# Shaping an antibody interface against a bacterial ABM domain

The starting design was an antibody Fv modelled against a largely helical face of a bacterial ABM domain-containing protein. All structures and binding effects described here came from computational prediction, and none was measured at the bench.

Target sequence: MNEFKTENKPFVLIARIHVKPGNVDQYLEIAAKVDAEVENSEPGMLFHNFDADPSDPLSFTWTEVYKNDAALIAHINNPPVQGYVEQHAELGDGFEIEIYGELGEEAIEAVKALGVPFKHFVTTDVGYVRQSITG

Starting design: VH: EVQLVQSGAEVKKPGSSVKVSCKASGYSFRIYQISWVRQAPGQGLEWMGEILSILGVTYYAQKFQGRVTITADESTSTAYMELSSLRSEDTAVYYCARAELESFLLAYWGQGTLVTVSS VL: NFMLTQPHSVSESPGKTVTISCTRSSGSIRTNSVQWYQQRPGSAPTTVIYRYTNRASGVPDRFSGSIDSSSNSASLTISGLKTEDEADYYCQSADVDRGVIVFGGGTKLTVL

In silico complex, binder last:
Amino acid sequence: MNEFKTENKPFVLIARIHVKPGNVDQYLEIAAKVDAEVENSEPGMLFHNFDADPSDPLSFTWTEVYKNDAALIAHINNPPVQGYVEQHAELGDGFEIEIYGELGEEAIEAVKALGVPFKHFVTTDVGYVRQSITG
Amino acid sequence: EVQLVQSGAEVKKPGSSVKVSCKASGYSFRIYQISWVRQAPGQGLEWMGEILSILGVTYYAQKFQGRVTITADESTSTAYMELSSLRSEDTAVYYCARAELESFLLAYWGQGTLVTVSS
Amino acid sequence: NFMLTQPHSVSESPGKTVTISCTRSSGSIRTNSVQWYQQRPGSAPTTVIYRYTNRASGVPDRFSGSIDSSSNSASLTISGLKTEDEADYYCQSADVDRGVIVFGGGTKLTVL
């Protein structure tokens, strides 16, 4: 059964990245490129940041805030993002996803189809999103 | 089981239009891209365009820009390809195919629809 | 935009090895992944290789894919050739700047 979510139900996605030894500089280059492309082409990506683990020089995290389910599907199907994922397969050796917040069945199906470790932290309904974030 | 079932063969006159349907089943239709690929007799595969129905986003090959329209009906899980101003060289088998997520791999194909354009 | 060039036809005897090349005209072959499809007469294409080297489910291990950056090409290699391998083979990549899929011209494999 397909579940349709209302507009503007933001959620957080954390992608944990591990880079192969010797590839960090190249990885930062592809990360910067895809970050710029996402900023220019995905209005539903409300926050998109790539940060280093202070205790492991080969570990990095994407922190992403999506406007709604459709924004996630747009991201997954965006050609520059597909190009980045292909290059990650060569330069990296770890890619894990956590999602925090409410997510419809079709969006869950899409993330599971990516074939990486995935954990969905189901909302307790404790929390808020300010209107200035959703526009 | 993922299936793509296309409409039947058509015979058309030059200058007319044809609309081929592709009914999908076995998966969440609206989150996957559907591509259209044609193959003239004895010729290779030629990508025409695609649609992602949840966003209504389409991409078209430059060769077909202005003549092809790709649409989708989420309520029936059906994609459509309409080609206008038909010519004899548009005689071909037309395929729909579903792309994998985060990929340009066309993993699942319809059975093909023969469109014959003759006077 | 770029083109993918394949030999028009190749032929070889059963039990032998054949290699089909797919050369990218501009930009690196490594920029966008290459898929390989098999098409038998009267049938839709089916996936043989995806992302340069990965065999699709059910494809025998005598099918393999490779890259050669110096010739800017990808290749499909079929060892232990069987008569059932007689088909058309297409390579495919994508032009991510334009959001479009690109097919090679196709190679007719004849098994003598």

Binder residues carry H: for the heavy chain or L: for the light chain, while target residues have no prefix. Numbering runs sequentially along each chain rather than following an antibody scheme.

In CDR-H1, H:Arg30 formed a salt bridge with Glu106 and H:Ser28 hydrogen-bonded to Glu109. CDR-H2 laid hydrophobic side chains over Ala70, Ile73, Ala74 and Asn77, while CDR-H3 reached Ile76, Pro79, Gln82, Ala110 and Leu114. The light chain paired L:Arg30 with Glu90, hydrogen-bonded to Glu86 through L:Ser33, and rested L:Val96 on Pro79. Each trial modified the best design so far, called the incumbent, and was compared with it.

## CDR-H3 beside Ile76

Trial 1 made H:E102G, and the result was expected to be a stronger binder. The glutamate had lain against Ile76 and Leu114, whereas glycine only grazed Ile76, Asn77 and Gln82. Next door, H:Leu101 gained a contact with Ala113. A carboxylate is costly to shield from water with hydrocarbon, so removing it may have been worth more than the lost packing. This variant became the incumbent.

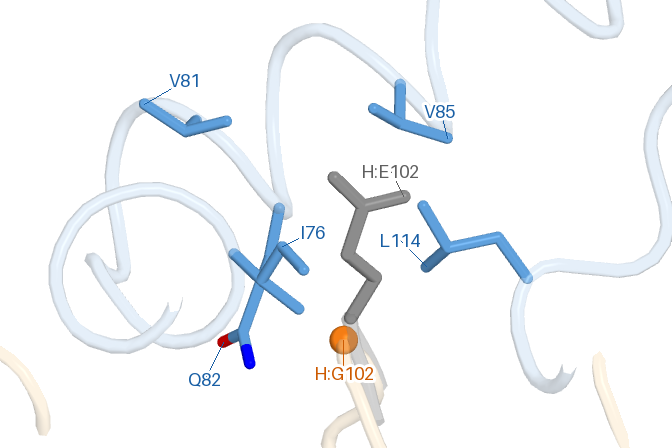
H:E102G is shown near Ile76, Gln82 and Leu114, with the old side chain in gray, the new one in orange and target residues in blue. Only one of the repeated predictions is pictured each time, with dashes for its possible hydrogen bonds; the description keeps to bonds found in a majority of the models.

## CDR-L3 over Pro79 and Pro80

With L:G99A in trial 2, predicted binding was essentially unchanged. Alanine skimmed Pro79 much as glycine had, while H:Tyr59 lost its contact with Pro79 and H:Leu101 its contact with Ala113. The extra methyl group brought no evident benefit, and glycine stayed.

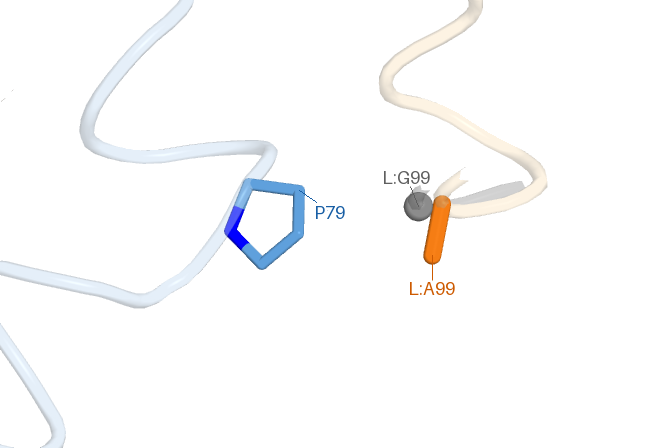
L:G99A is shown beside the target's Pro79.

Trial 3 introduced L:V96S, giving what was expected to be a stronger binder. In the incumbent, valine had pressed against Pro79 and Pro80, but serine made only glancing contact with those prolines and Gly83. The gains appeared in CDR-L1, where L:Arg30 and L:Thr31 formed backbone hydrogen bonds with Gln87 and L:Asn32 hydrogen-bonded to Glu86. The smaller side chain plausibly let that neighbouring loop settle against the helix. Serine was carried forward alongside H:Gly102.

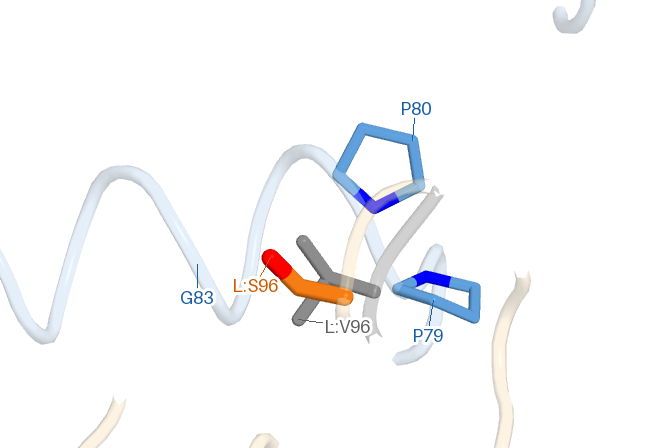
L:V96S is shown with Pro79, Pro80 and Gly83.

L:S96Y, in trial 4, was expected to be a much weaker binder. Tyrosine leaned on Gly83, which serine had only brushed, and the hydrogen bonds from L:Arg30 to Gln87 and from L:Asn32 to Glu86 disappeared. H:Phe104 also lost contact with Glu86. The ring probably propped the binder away from the helix, and the incumbent stood.

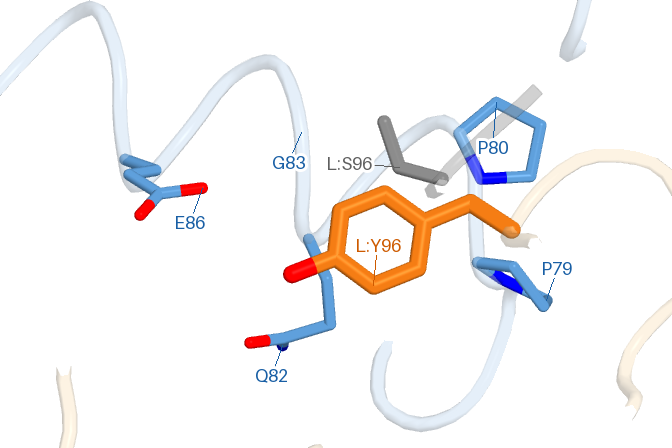
L:S96Y is shown among Pro79, Pro80, Gln82, Gly83 and Glu86.

Trial 5 tried L:S96N, and again the expectation was a far weaker binder. Asparagine sat more closely against Pro80 and Gly83, and H:Ser103 gained a backbone hydrogen bond with Gln82, but both bonds to Gln87 were lost. Since asparagine is also polar, serine's advantage seemed to lie in its small size. Serine was retained.

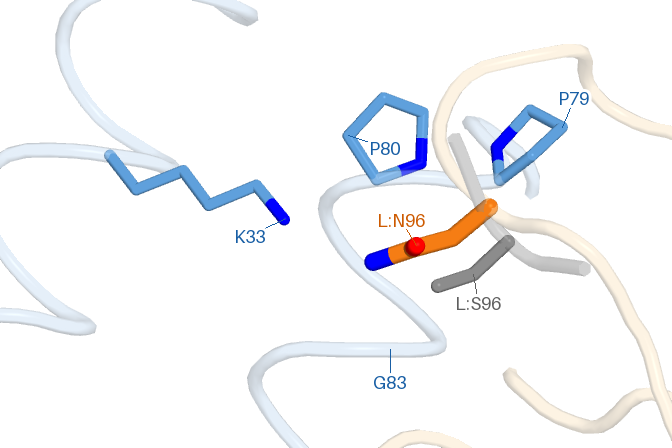
L:S96N is shown with Lys33, Pro79, Pro80 and Gly83.

Trial 6 applied L:G99A to the incumbent that now carried L:Ser96, and this version was expected to be a weaker binder. Alanine rested on Pro79 where glycine had scarcely reached it, with no other contact changing. The contacts did not explain the decline, but a substitution that was neutral in one background had become unfavorable in another. It was not kept.

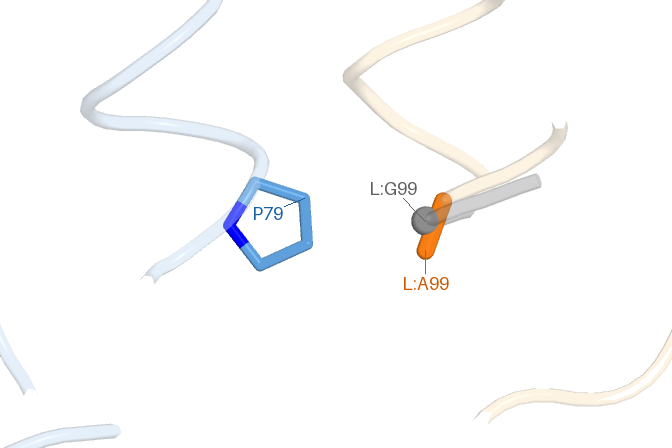
L:G99A is shown next to Pro79.

For L:S96M in trial 7, a much weaker binder was expected. Methionine extended across Lys33, Pro80 and Gly83, making more direct contact than serine, yet both backbone bonds to Gln87 went missing. Even flexible bulk here appeared to come at the expense of CDR-L1, so serine remained.

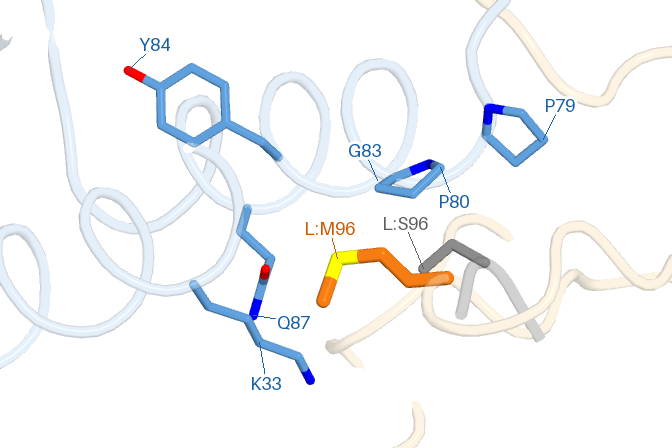
L:S96M is shown with surrounding target residues including Lys33, Pro80, Gly83 and Gln87.

Trial 8 made L:G99W, a variant expected to be a weaker binder. Tryptophan covered Pro79 and Pro80, far more than glycine had touched, but the same two bonds to Gln87 were lost. Covering the prolines may have disturbed the seating of the light chain. The incumbent was unchanged.

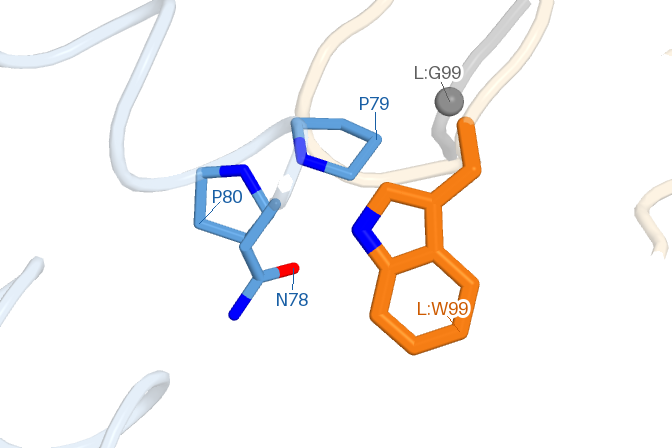
L:G99W is shown beside Asn78, Pro79 and Pro80.

## CDR-H3 around Gln82

In trial 9, H:F104T produced a design expected to be a weaker binder. Phenylalanine had spanned Pro79, Gln82 and Glu86, while threonine only just reached the latter two. L:Ser96 gained a hydrogen bond to the backbone of Pro79, but both Gln87 bonds vanished. An aromatic ring can lie across a proline and the methylene groups of polar side chains, a surface that threonine was probably too short to cover. Phenylalanine stayed.

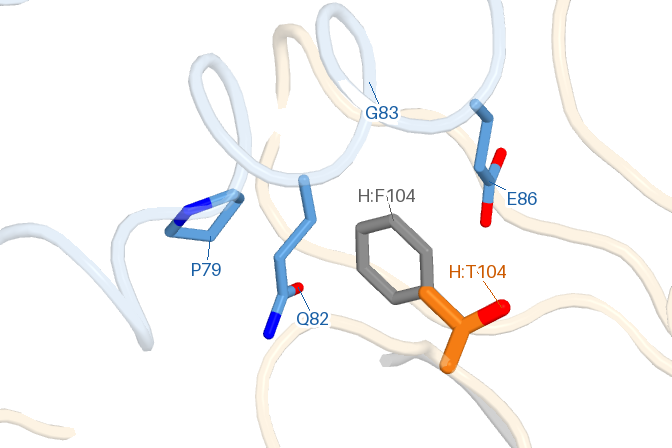
H:F104T is shown with Pro79, Gln82, Gly83 and Glu86.

H:S103T, in trial 10, was expected to bind about as well as the incumbent. Both side chains merely brushed Gln82. Elsewhere, H:Ile54 traded Ile73 for Phe4, and a close approach between the like charges of L:Asp97 and Glu37 was relieved. These shifts yielded no clear advantage, and the substitution was not adopted.

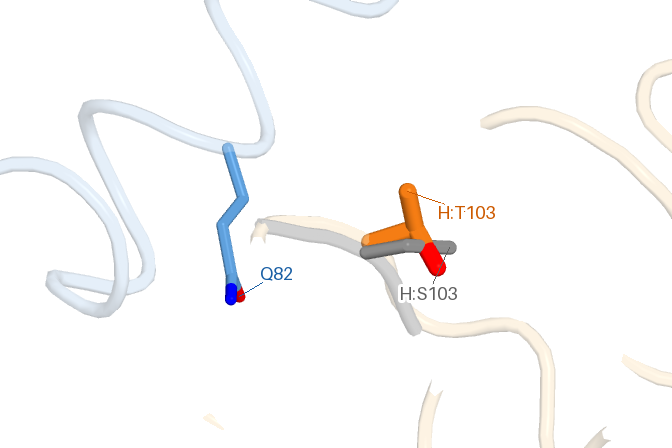
H:S103T is shown beside Gln82.

Trial 11 tested H:F104G, which was expected to be a far weaker binder. Of the ring's contacts, only a faint touch on Glu86 survived. Both Gln87 bonds went too, as did the hydrogen bond from H:Gln33 to the backbone of Asn77. Losses in both chains suggested that the ring helped position the wider interface, and it was kept.

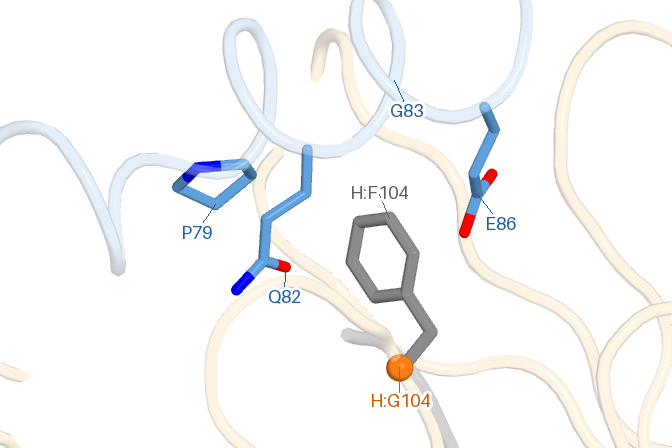
H:F104G is shown facing Pro79, Gln82, Gly83 and Glu86.

After H:F104N in trial 12, the design was expected to be a weaker binder. Asparagine only grazed Gln82, and the light chain lost its Gln87 bonds and the link from L:Asn32 to Glu86. A polar amide apparently could not replace the broad ring, even among polar neighbours. The incumbent held.

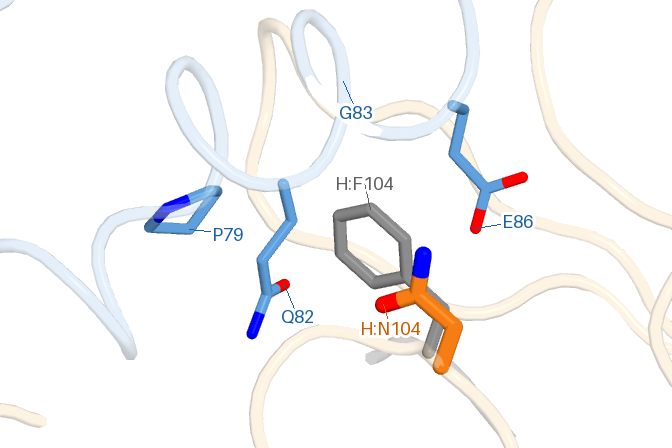
H:F104N is shown near Pro79, Gln82, Gly83 and Glu86.

Trial 13 restored glutamate with H:G102E, and a weaker binder was expected. In place of glycine's light contacts, the side chain lay against Ile76, Val85 and Leu114, and H:Leu101 lost Ala113. This mirrored trial 1 and supported the idea that glutamate suited this hydrophobic patch poorly, although charge and size were not tested separately. Glycine was retained.

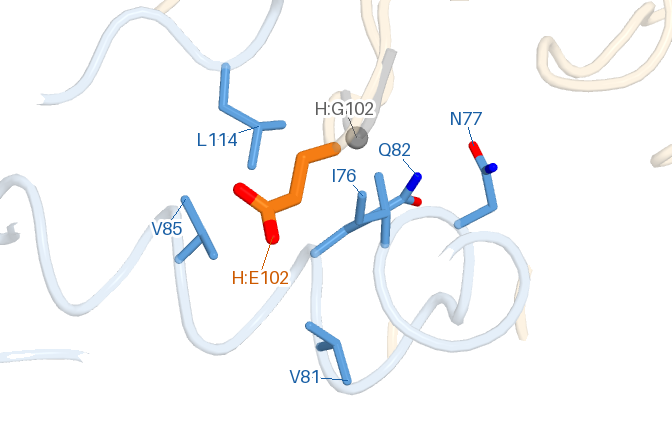
H:G102E is shown with nearby target residues including Ile76, Val85 and Leu114.

## The heavy chain at Ala74 and Ala110

Trial 14 combined H:L55D + H:L101I, and the pair was expected to give a stronger binder. H:Leu55 had rested on Ala74, which aspartate hardly touched. H:Ile101 kept leucine's contacts with Ala110 and Ala113 but gave up Ile76.

H:Tyr32 gained a hydrogen bond to Glu109, and H:Gly102 a backbone hydrogen bond with Asn77. Packing was lost between H:Ile31 and Ala110, H:Leu52 and Ile73, and L:Ser33 and Glu86. The new polar contacts may have outweighed those losses, but neither substitution was tried alone, so neither could take the credit. Both were carried forward.

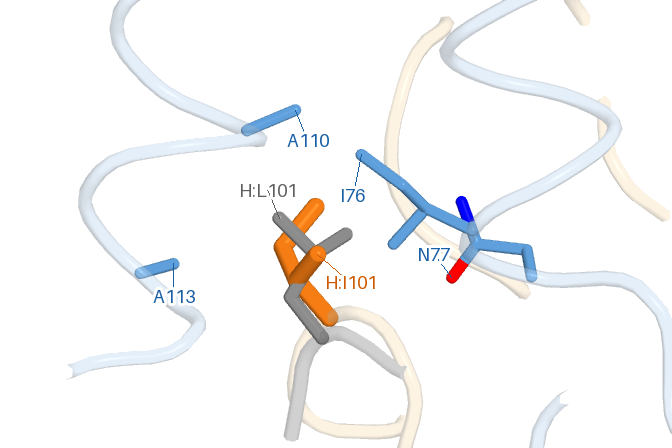
H:L101I is shown with Ile76, Asn77, Ala110 and Ala113.

## The interface as a whole

The best design came from trial 14 and carried H:L55D + H:L101I + H:E102G + L:V96S. It was expected to be a far stronger binder than the start, and its interface was predicted with confidence.

Final design: VH: EVQLVQSGAEVKKPGSSVKVSCKASGYSFRIYQISWVRQAPGQGLEWMGEILSIDGVTYYAQKFQGRVTITADESTSTAYMELSSLRSEDTAVYYCARAEIGSFLLAYWGQGTLVTVSS VL: NFMLTQPHSVSESPGKTVTISCTRSSGSIRTNSVQWYQQRPGSAPTTVIYRYTNRASGVPDRFSGSIDSSSNSASLTISGLKTEDEADYYCQSADSDRGVIVFGGGTKLTVL

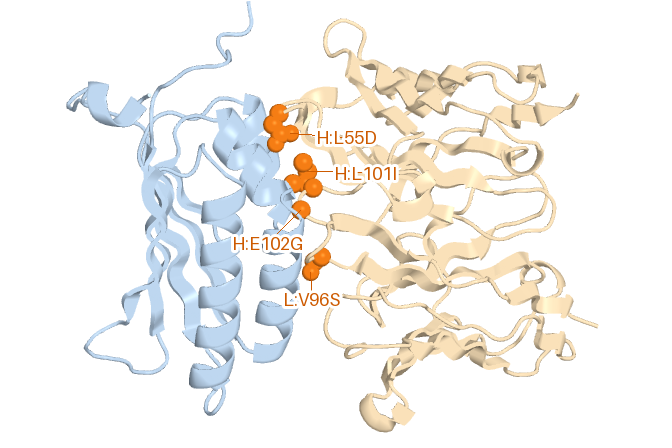
The whole final complex is shown with the target in pale blue, the binder in pale orange and the side chains that differ from the start as orange spheres.

Against this target, the predictions favored an aromatic contact flanked by polar networks. H:Phe104 lay across Pro79, Gln82 and Glu86. On one side, H:Arg30 supplied a positive charge for Glu106, the hydroxyl-bearing H:Ser28 and H:Tyr32 met Glu109, and several heavy-chain hydrogen bonds converged on Asn77. On the other, CDR-L1 engaged Glu86, Gln87 and Glu90, and L:Asp97 paired with Lys33. Aliphatic side chains at H:54 and H:101 covered the alanine-bearing patches, with H:Ile101 supported only in combination with H:Asp55.

The predictions also favored small residues where the loops approached the target: glycine at H:102, serine at L:96 and glycine at L:99. They argued against glutamate beside Ile76 and Leu114, against shrinking H:Phe104, and against extra bulk in CDR-L3, which usually bought local packing at the cost of hydrogen bonds to Gln87.